The binder, an antibody Fv, covers a largely helical patch on a DNA-binding helix-turn-helix (HTH) domain-containing protein from Bacteroidia. Aromatic and aliphatic side chains lie among polar and charged ones on this surface. Every structure and binding effect described here is predicted by computation, not measured.

Target sequence: MKYRTMNRKELAMELDISTSTLWRRMKKLDPVFLEHIKGHSLLLENEVKFIHENVEWRAKWEIGILDRK

Starting design: VH: QVQLQQSGPGLVKPSQTLSLTCGISGDSVNSLFVAWNWLRQSPSRGLEWLGRTYFLSGWLNDYAVSMKSRITINPDTSRNQFSLQLNSVTPEDTAVYYCARKPFWQSEDSPRALTVWGRGTLVTVSS VL: QSVLTQPPSASGTPGQRVTISCSGSSSNIGKQDVNWYQQVPGKPPKLLIYYDNRRASGVSDRFSGSKSGTSASLAISGLQSEDEADYYCEAYDVSTLSEVFGGGTKLTVL

This is the structural model for those sequences.
């Protein structure tokens, strides 16, 4: 769980998904955050952390896993 | 449990600056997934969002278009609070002012909504 | 004028169903979640519905939300006197990166 500065291709590789899958999942993130990273070629460590945790959480939310706790 | 504690004067003279502070307990003003908002409410205008501050890769602010020329919202990490300054007030700025927390993250335990509000502060601009 | 449009008032009798509409645009409701708040006099707003149709924790299943296109609706079934309050819809507007609200609907229980 160590996050570092990386580009979107590197992030997709770390998540074990395609870049098109990452793009589709990122479209569902908070719009204020998306505007903040718009046009940036590199994502900073805290931005990578947010994307990773939000993408994973939202996938689980939509299939109902997180409601079990 | 997150709680918001508002403070500041309830009476301000026209043309002066309205200043309010919102203290935070149970969370940090620099939390990465949270926006800290100011709103106000009056009988004539209803509920009105004024602006927010939040920390991502640095401190950022967004302000309502109608307020941009007069408003400043500042975080204070040492006191764990955030403030509102509204310059050049008129009687039309008389309202109950609220601070409120809105997460960027969507969850049942932390919905992406204005989930925690201060109690409100009535600010009257002159009589 | 509020960015989102709500009827200024609504009414019903105990046990009935009431709906409150909220009309926006493609830059807000058309692209973003709708949240609903209840406000009783003297208190701050309280979250009822988030993510268009999800009830907040502790909110009765008599409350439900829906969205279609650029419009949203809050429904209250089994109306009770404690439901008498003001109701607000809220969404992000992506063109301004702003929270936008409806003008509020005063619900009266007859």
């Amino acid at each position: 769980m160590k996050y570092r500065t990386m580009n979107r291709k590197e992030l997709a590789m770390e998540l074990d998904i395609s870049t098109s899958t990452l793009w589709r999942r990122m479209k569902k993130l908070d719009p204020v955050f998306l505007e903040h990273i718009k046009g940036h070629s590199l994502l900073l460590e805290n931005e990578v952390k947010f994307i990773h945790e939000n993408v994973e959480w939202r996938a689980k939310w939509e299939i109902g896993i997180l409601d079990r706790k | 449990q997150v709680q918001l504690q508002q403070s500041g004067p309830g009476l301000v003279k026209p043309s002066q600056t309205l200043s309010l502070t919102c203290g935070i307990s149970g969370d940090s003003v620099n939390s990465l997934f949270v926006a800290w908002n100011w709103l106000r409410q009056s009988p004539s205008r209803g509920l009105e969002w004024l602006g927010r501050t939040y920390f991502l890769s640095g401190w950022l602010n967004d302000y309502a278009v109608s307020m941009k020329s007069r408003i400043t919202i500042n975080p204070d990490t040492s006191r764990n609070q955030f403030s509102l300054q509204l310059n050049s007030v008129t009687p039309e700025d008389t309202a109950v002012y609220y601070c409120a927390r809105k997460p960027f993250w969507q969850s049942e335990d932390s919905p992406r909504a204005l989930t925690v509000w201060g109690r409100g502060t009535l600010v009257t601009v002159s009589s | 004028q509020s960015v989102l449009t709500q009827p200024p008032s609504a009414s019903g009798t105990p046990g009935q169903r009431v709906t409150i509409s909220c009309s926006g645009s493609s830059s807000n409701i058309g692209k973003q979640d709708v949240n609903w708040y209840q406000q009783v006099p003297g208190k701050p707003p309280k979250l009822l519905i988030y993510y268009d149709n999800r009830r907040a924790s502790g909110v009765s299943d008599r409350f439900s939300g829906s969205k279609s296109g650029t419009s949203a609706s809050l429904a209250i079934s089994g109306l009770q006197s404690e439901d008498e309050a003001d109701y607000y819809c809220e969404a992000y507007d992506v063109s301004t990166l702003s929270e936008v609200f409806g003008g509020g609907t005063k619900l009266t229980v007859l």

Binder residues are marked HC (heavy chain) or LC (light chain), and all others belong to the target. Numbering runs sequentially along each chain rather than following an antibody scheme. Each step edits the current lead, the best design so far, and is compared with it.

The first step puts serine in place of HC Leu56 and arginine in place of HC Phe104. The leucine rests on His36 and hydrogen-bonds to Asn46 through its backbone, while the phenylalanine lies against Asp30, Val32, Phe33 and Phe50. The pair is computed to be strongly unfavorable and is dropped. No reliable pose emerges. Shrinking one hydrophobic contact and putting a charge into another could each be responsible.

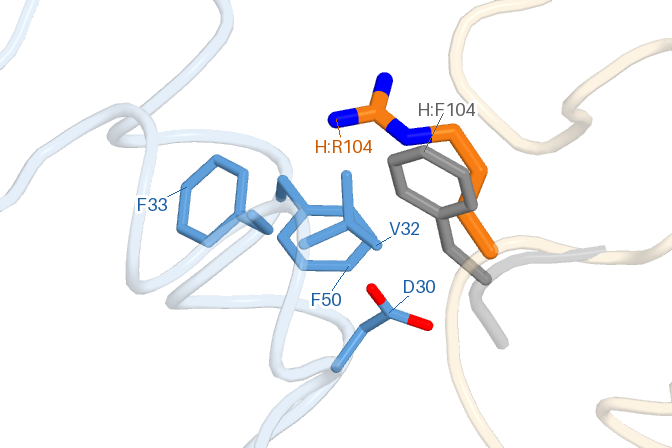
Arginine in place of HC Phe104, laid onto the earlier pose near target Asp30, Val32, Phe33 and Phe50, with the old side chain gray, the new one orange and target residues blue. Dashes in these pictures mark polar contacts in a single prediction; the text goes by what most predictions agree on, which may be fewer bonds.

Next comes tyrosine in place of HC Phe33, which contacts the target's Phe50. The edit is expected to reduce affinity, so phenylalanine stays. The variant cannot be placed with confidence, but the added hydroxyl may be hard to accommodate against a nonpolar ring.

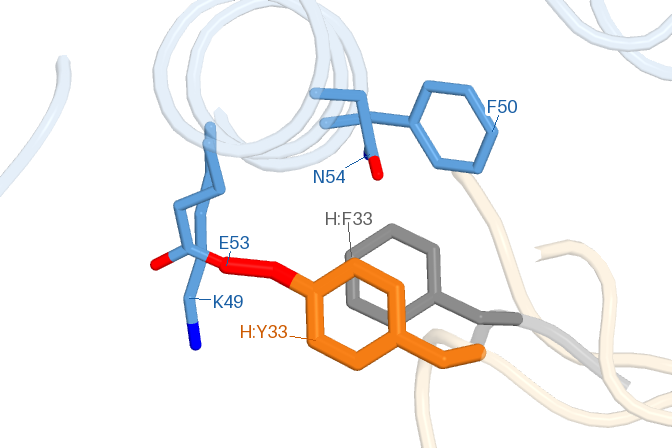
Tyrosine in place of HC Phe33, with target Lys49, Phe50, Glu53 and Asn54.

The third step has arginine in place of HC Tyr54, which covers Val32, and phenylalanine in place of LC Tyr50, a framework residue that grazes Trp61. A large reduction in affinity is expected, and neither is kept. With no dependable pose, the arginine is only a suspect: it brings charge to a hydrophobic contact, whereas the LC edit merely removes a peripheral hydroxyl.

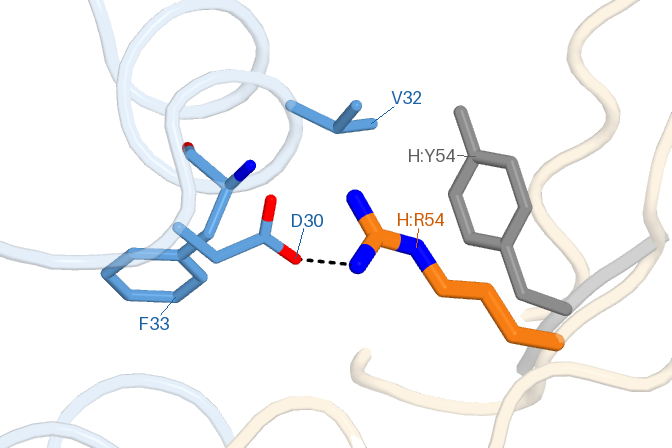
Arginine in place of HC Tyr54, with target Asp30, Val32 and Phe33.

In CDR-H3, methionine goes in place of both HC Phe104 and HC Trp105. The first sits against Asp30, Val32, Phe33 and Phe50, the second against Glu53 and Asn54. This is computed to be favorable and becomes the current lead. HC Met104 keeps its predecessor's partners, HC Met105 adds Phe50, and HC Phe33 reaches Lys49. HC Ser57 loses a hydrogen bond to His36, and HC Glu108 leaves Trp61. Flexible nonpolar chains may fit around Phe50 better than rigid rings, though the step does not separate the two edits.

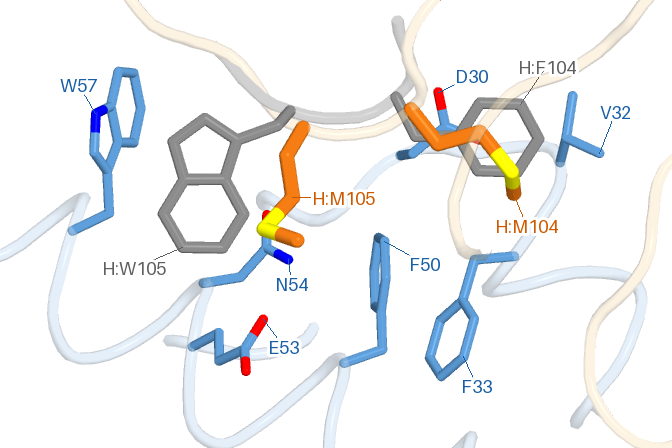
Methionines in place of HC Phe104 and HC Trp105, with target Val32, Phe33, Phe50, Glu53 and Asn54.

In CDR-H2, the fifth step tries tyrosine in place of HC Leu56, the contact to His36 and Asn46, and valine in place of HC Ser57, which now hydrogen-bonds to Glu47. The combination is expected to reduce affinity sharply and is discarded. Its pose is unresolved. Tyrosine may be too bulky here, and valine has no hydroxyl to offer the glutamate.

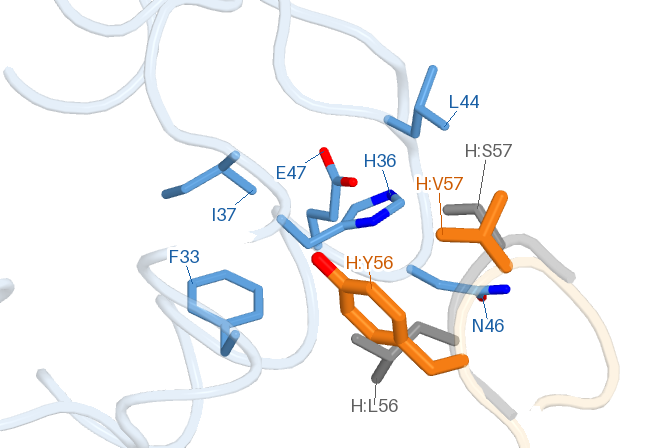
Tyrosine in place of HC Leu56 and valine in place of HC Ser57, with target His36, Asn46 and Glu47.

Lysine in place of HC Leu60, which also leans on His36, is paired with asparagine in place of LC Asp52, which has no stable partner on the target. The computed effect is about neutral, and the current lead stands. The lysine only brushes His36 and the asparagine stays out of contact, suggesting that this leucine's packing contributes little.

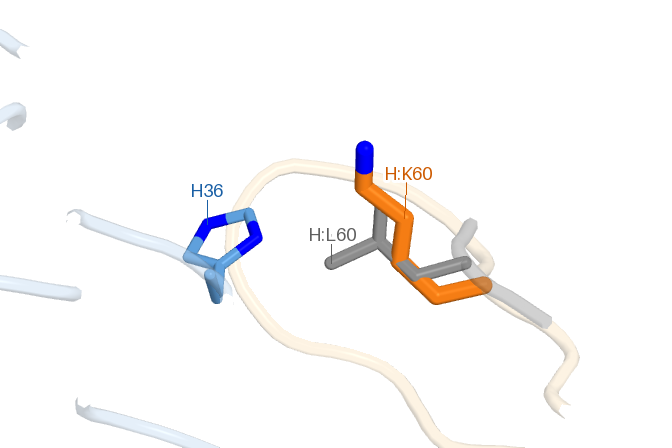
Lysine in place of HC Leu60, with target His36.

The seventh step edits both leucines on His36, with serine in place of HC Leu56 and phenylalanine in place of HC Leu60. It is computed to be highly unfavorable and is set aside. No trustworthy pose results. Serine at this position also appeared in the first step, which points toward the loss of HC Leu56 without clearing the phenylalanine.

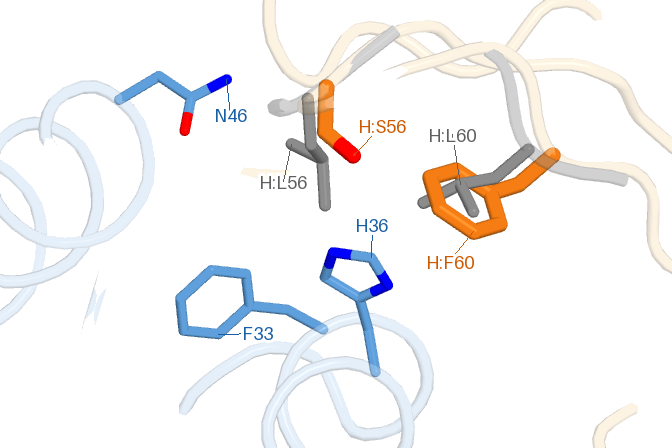
Serine in place of HC Leu56 and phenylalanine in place of HC Leu60, with target Phe33, His36 and Asn46.

Then come glutamate in place of HC Gln106 and threonine in place of HC Ser107. Both old residues lie on Trp57, and the glutamine's backbone hydrogen-bonds to it. The pair is expected to enhance affinity and joins the current lead. HC Glu106 still rests on Trp57, without that bond, and HC Thr107 makes only glancing contact. HC Glu108 gains a salt bridge with Arg68 and HC Leu56 reaches the target's Phe33, while LC Tyr51 lets go of Arg58 and Trp61. The benefit may come from the loop settling differently, or from added negative charge near the target's arginines.

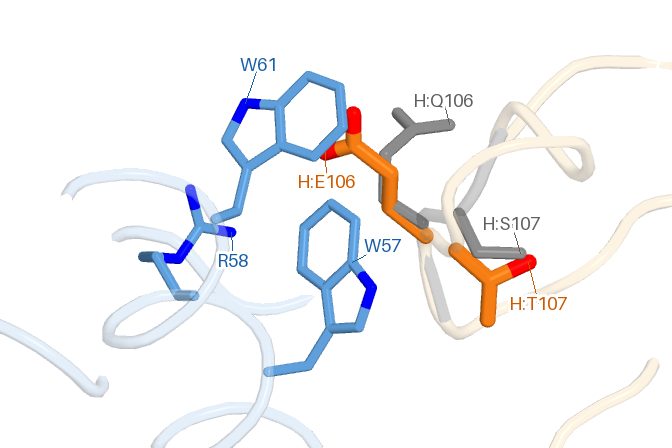
Glutamate in place of HC Gln106 and threonine in place of HC Ser107, with target Trp57, Arg58 and Trp61.

The ninth step is tyrosine in place of HC Ser57, which touches Leu44 and hydrogen-bonds to Glu47. Affinity is expected to fall steeply, so serine remains. The modelling settles on no pose. A large ring probably cannot fit where serine does, even though it too carries a hydroxyl.

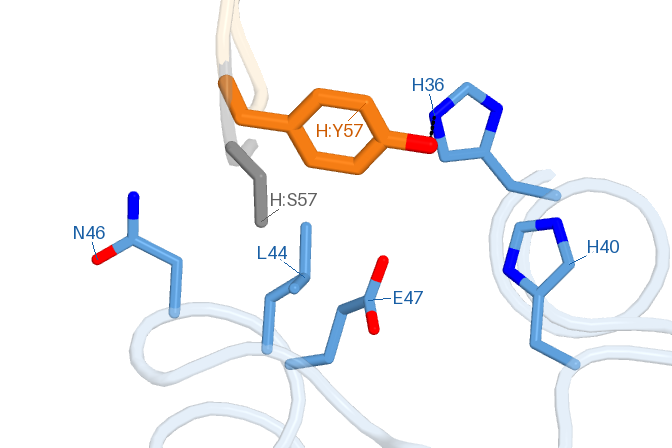
Tyrosine in place of HC Ser57, with target His36, Leu44 and Glu47.

HC Arg112 lies against Asp30 and forms a salt bridge with it. Phenylalanine in place of this arginine is computed to be very unfavorable and is not kept. The variant lacks a credible pose, plausibly because a nonpolar ring leaves the aspartate without its charged partner.

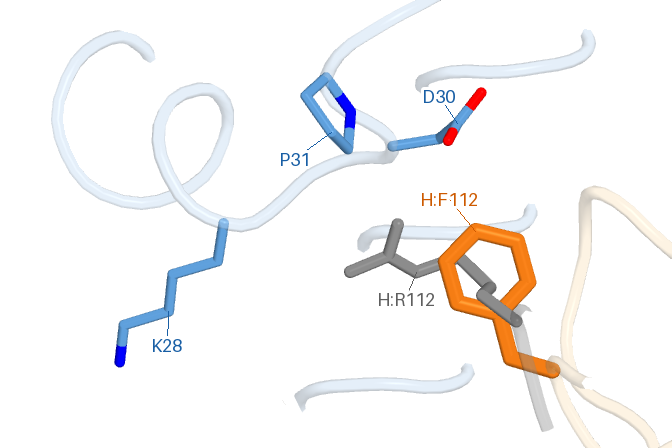
Phenylalanine in place of HC Arg112, with target Lys28, Asp30 and Pro31.

The eleventh step restores two starting residues: tryptophan in place of HC Met105, which contacts Phe50, Glu53 and Asn54, and glutamine in place of HC Glu106, which contacts Trp57. This is expected to reduce affinity greatly, and the current lead is retained. Tryptophan has the same partners as methionine, but glutamine only skims Asn54, Trp57 and Arg58. HC Leu32 and HC Phe33 lose Lys49, and HC Met104 loses the target's Phe33. Regained hydrogen bonds to His36 and Arg58 apparently do not compensate. Looser packing is a likely cause, and either edit could produce it.

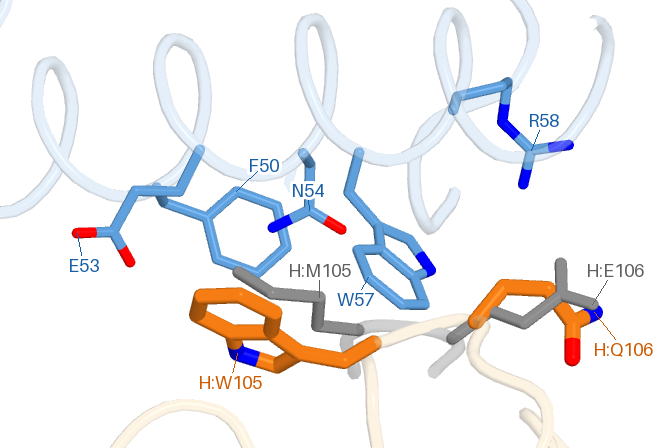
Tryptophan in place of HC Met105 and glutamine in place of HC Glu106, with target Phe50, Glu53, Asn54 and Trp57.

In CDR-H1, phenylalanine goes in place of HC Ala35, which makes no lasting target contact. The edit is computed to be favorable and is carried forward. The ring reaches Asp30 and Val32, while HC Met104 gives up Val32 and HC Glu108 no longer packs against Arg68. It probably fills space that alanine left empty.

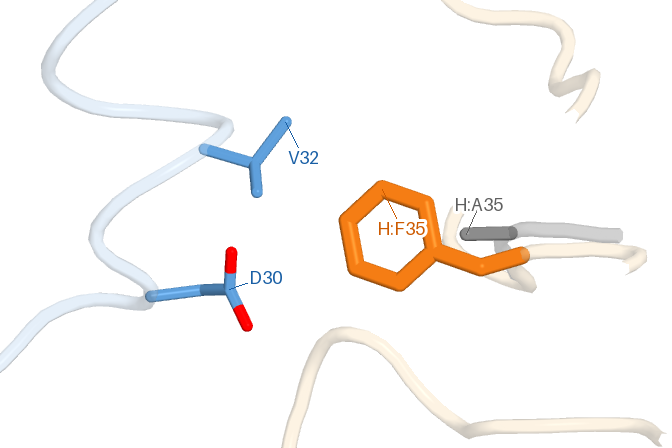
Phenylalanine in place of HC Ala35, with target Asp30 and Val32.

Lysine in place of HC Ser31 and glycine in place of HC Ser110 alter two residues with no consistent target contact. Affinity is expected to stay about the same, and neither is adopted. Both new residues remain clear of the target, which may explain the indifference, although HC Leu56 loses touch with the target's Phe33.

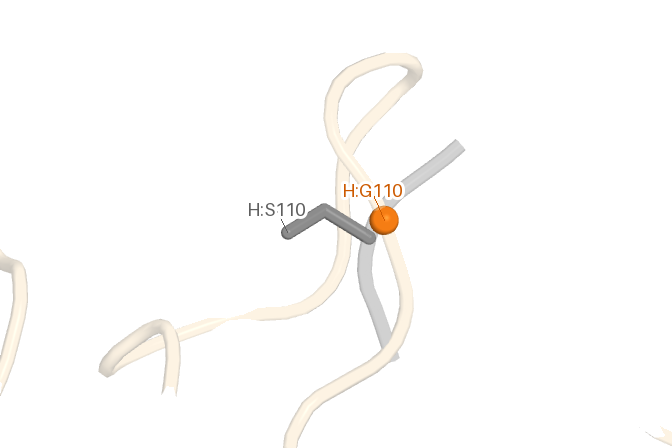
Glycine in place of HC Ser110, with no target residue near enough to draw.

The fourteenth step combines lysine in place of HC Ser31 with isoleucine in place of LC Val94, another residue off the interface. Little change is computed, leaving the current lead as it is. The lysine again finds no partner, and the isoleucine just grazes Glu35, presumably too lightly to matter.

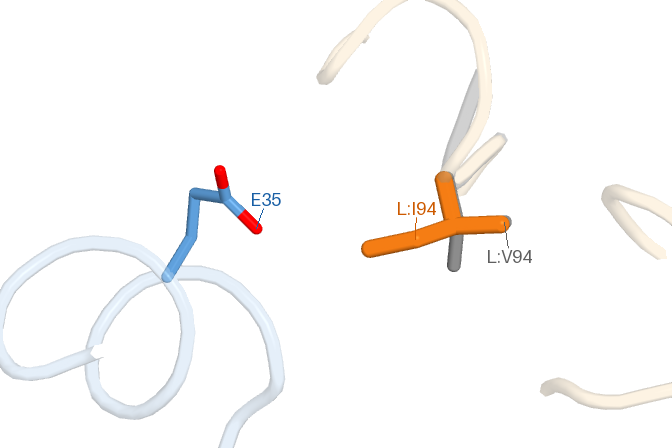
Isoleucine in place of LC Val94, with target Glu35.

Threonine goes in place of HC Tyr54, on Val32, and glutamate in place of HC Leu56, which now meets the target's Phe33, His36 and Glu47 and keeps its backbone bond to Asn46. Together they are computed to be strongly unfavorable and are dropped. The pose is uncertain. Threonine likely covers Val32 poorly, and glutamate would trade hydrophobic packing for a negative charge beside Glu47.

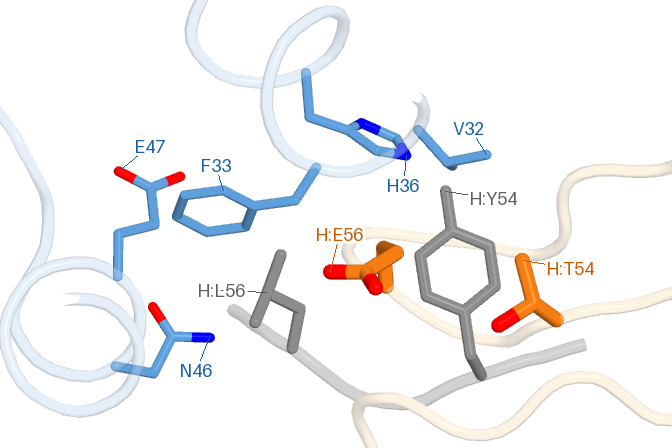
Threonine in place of HC Tyr54 and glutamate in place of HC Leu56, with target Val32, Phe33, His36 and Glu47.

The sixteenth step is valine in place of LC Arg54, which makes slight contact with Lys69. No appreciable change in affinity is expected, and arginine stays. Valine has no steady contact, so the position seems marginal to the interface.

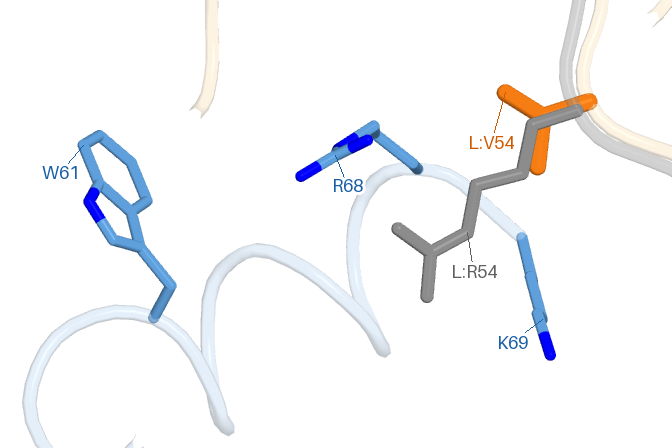
Valine in place of LC Arg54, with target Trp61, Arg68 and Lys69.

Another step puts aspartate in place of HC Ser57, the partner of Leu44 and Glu47, and lysine in place of HC Leu60, on His36. The result is computed to be unfavorable and is not retained. The pose shifts, leaving both new residues only brushing His36. HC Phe33 picks up the target's Phe33 and Asn46, and the HC Glu106 backbone bonds to Asn54, but contacts to Lys49 go, as does that of HC Arg52 to Val32. Since the lysine was tolerated in the sixth step, repulsion between aspartate and Glu47 is the likelier cause.

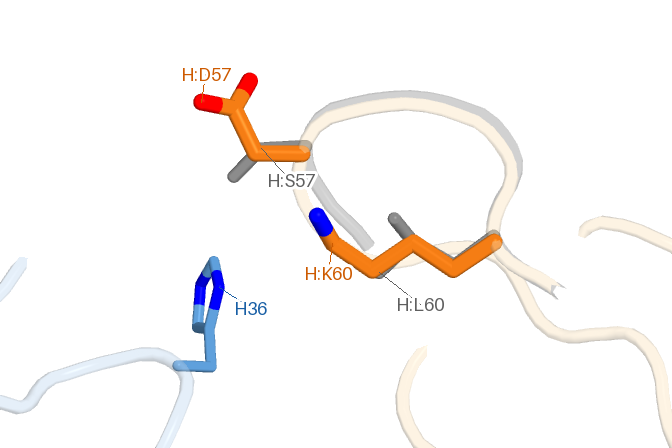
Aspartate in place of HC Ser57 and lysine in place of HC Leu60 near target His36, with the old binder laid onto the new pose.

The best design overall comes from the twelfth step and carries HC Phe35, HC Met104, HC Met105, HC Glu106 and HC Thr107. It is expected to enhance affinity greatly over the start, though its modelled interface is only moderately confident.

Final design: VH: QVQLQQSGPGLVKPSQTLSLTCGISGDSVNSLFVFWNWLRQSPSRGLEWLGRTYFLSGWLNDYAVSMKSRITINPDTSRNQFSLQLNSVTPEDTAVYYCARKPMMETEDSPRALTVWGRGTLVTVSS VL: QSVLTQPPSASGTPGQRVTISCSGSSSNIGKQDVNWYQQVPGKPPKLLIYYDNRRASGVSDRFSGSKSGTSASLAISGLQSEDEADYYCEAYDVSTLSEVFGGGTKLTVL

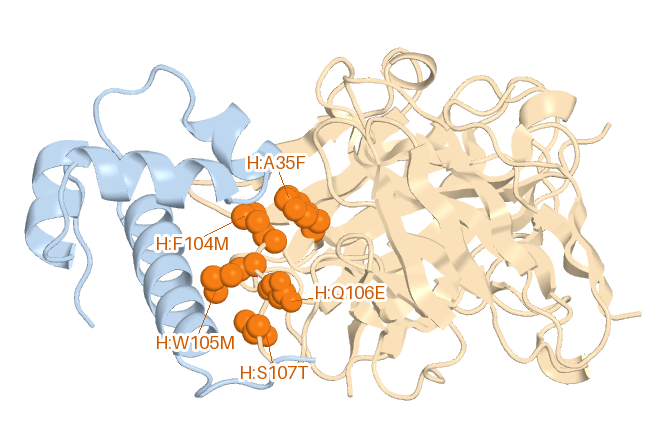
The final complex, with the target pale blue, the binder pale orange and side chains that differ from the start as orange spheres.

On this target, the predictions favor nonpolar cover for Val32, Phe33 and Phe50. That means aromatic rings from HC Phe33, HC Phe35 and HC Tyr54, and flexible chains from HC Met104 and HC Met105, with HC Glu106 resting on Trp57. They also favor the positive charge of HC Arg112 at Asp30, the aliphatic HC Leu56 at His36, and the small, uncharged hydroxyl of HC Ser57 at Glu47. Support for HC Tyr54, HC Leu56 and the edited CDR-H3 residues comes only from paired edits.

The predictions weigh against charge in the hydrophobic contacts, a hydroxyl on HC Phe33, bulk in place of HC Ser57, and acidic side chains facing Glu47. HC Glu108 ends up near the like-charged Asp67, a possible liability that remains untested. Peripheral residues such as HC Ser31, HC Ser110, LC Asp52, LC Arg54 and LC Val94 appear to tolerate change without gaining from it.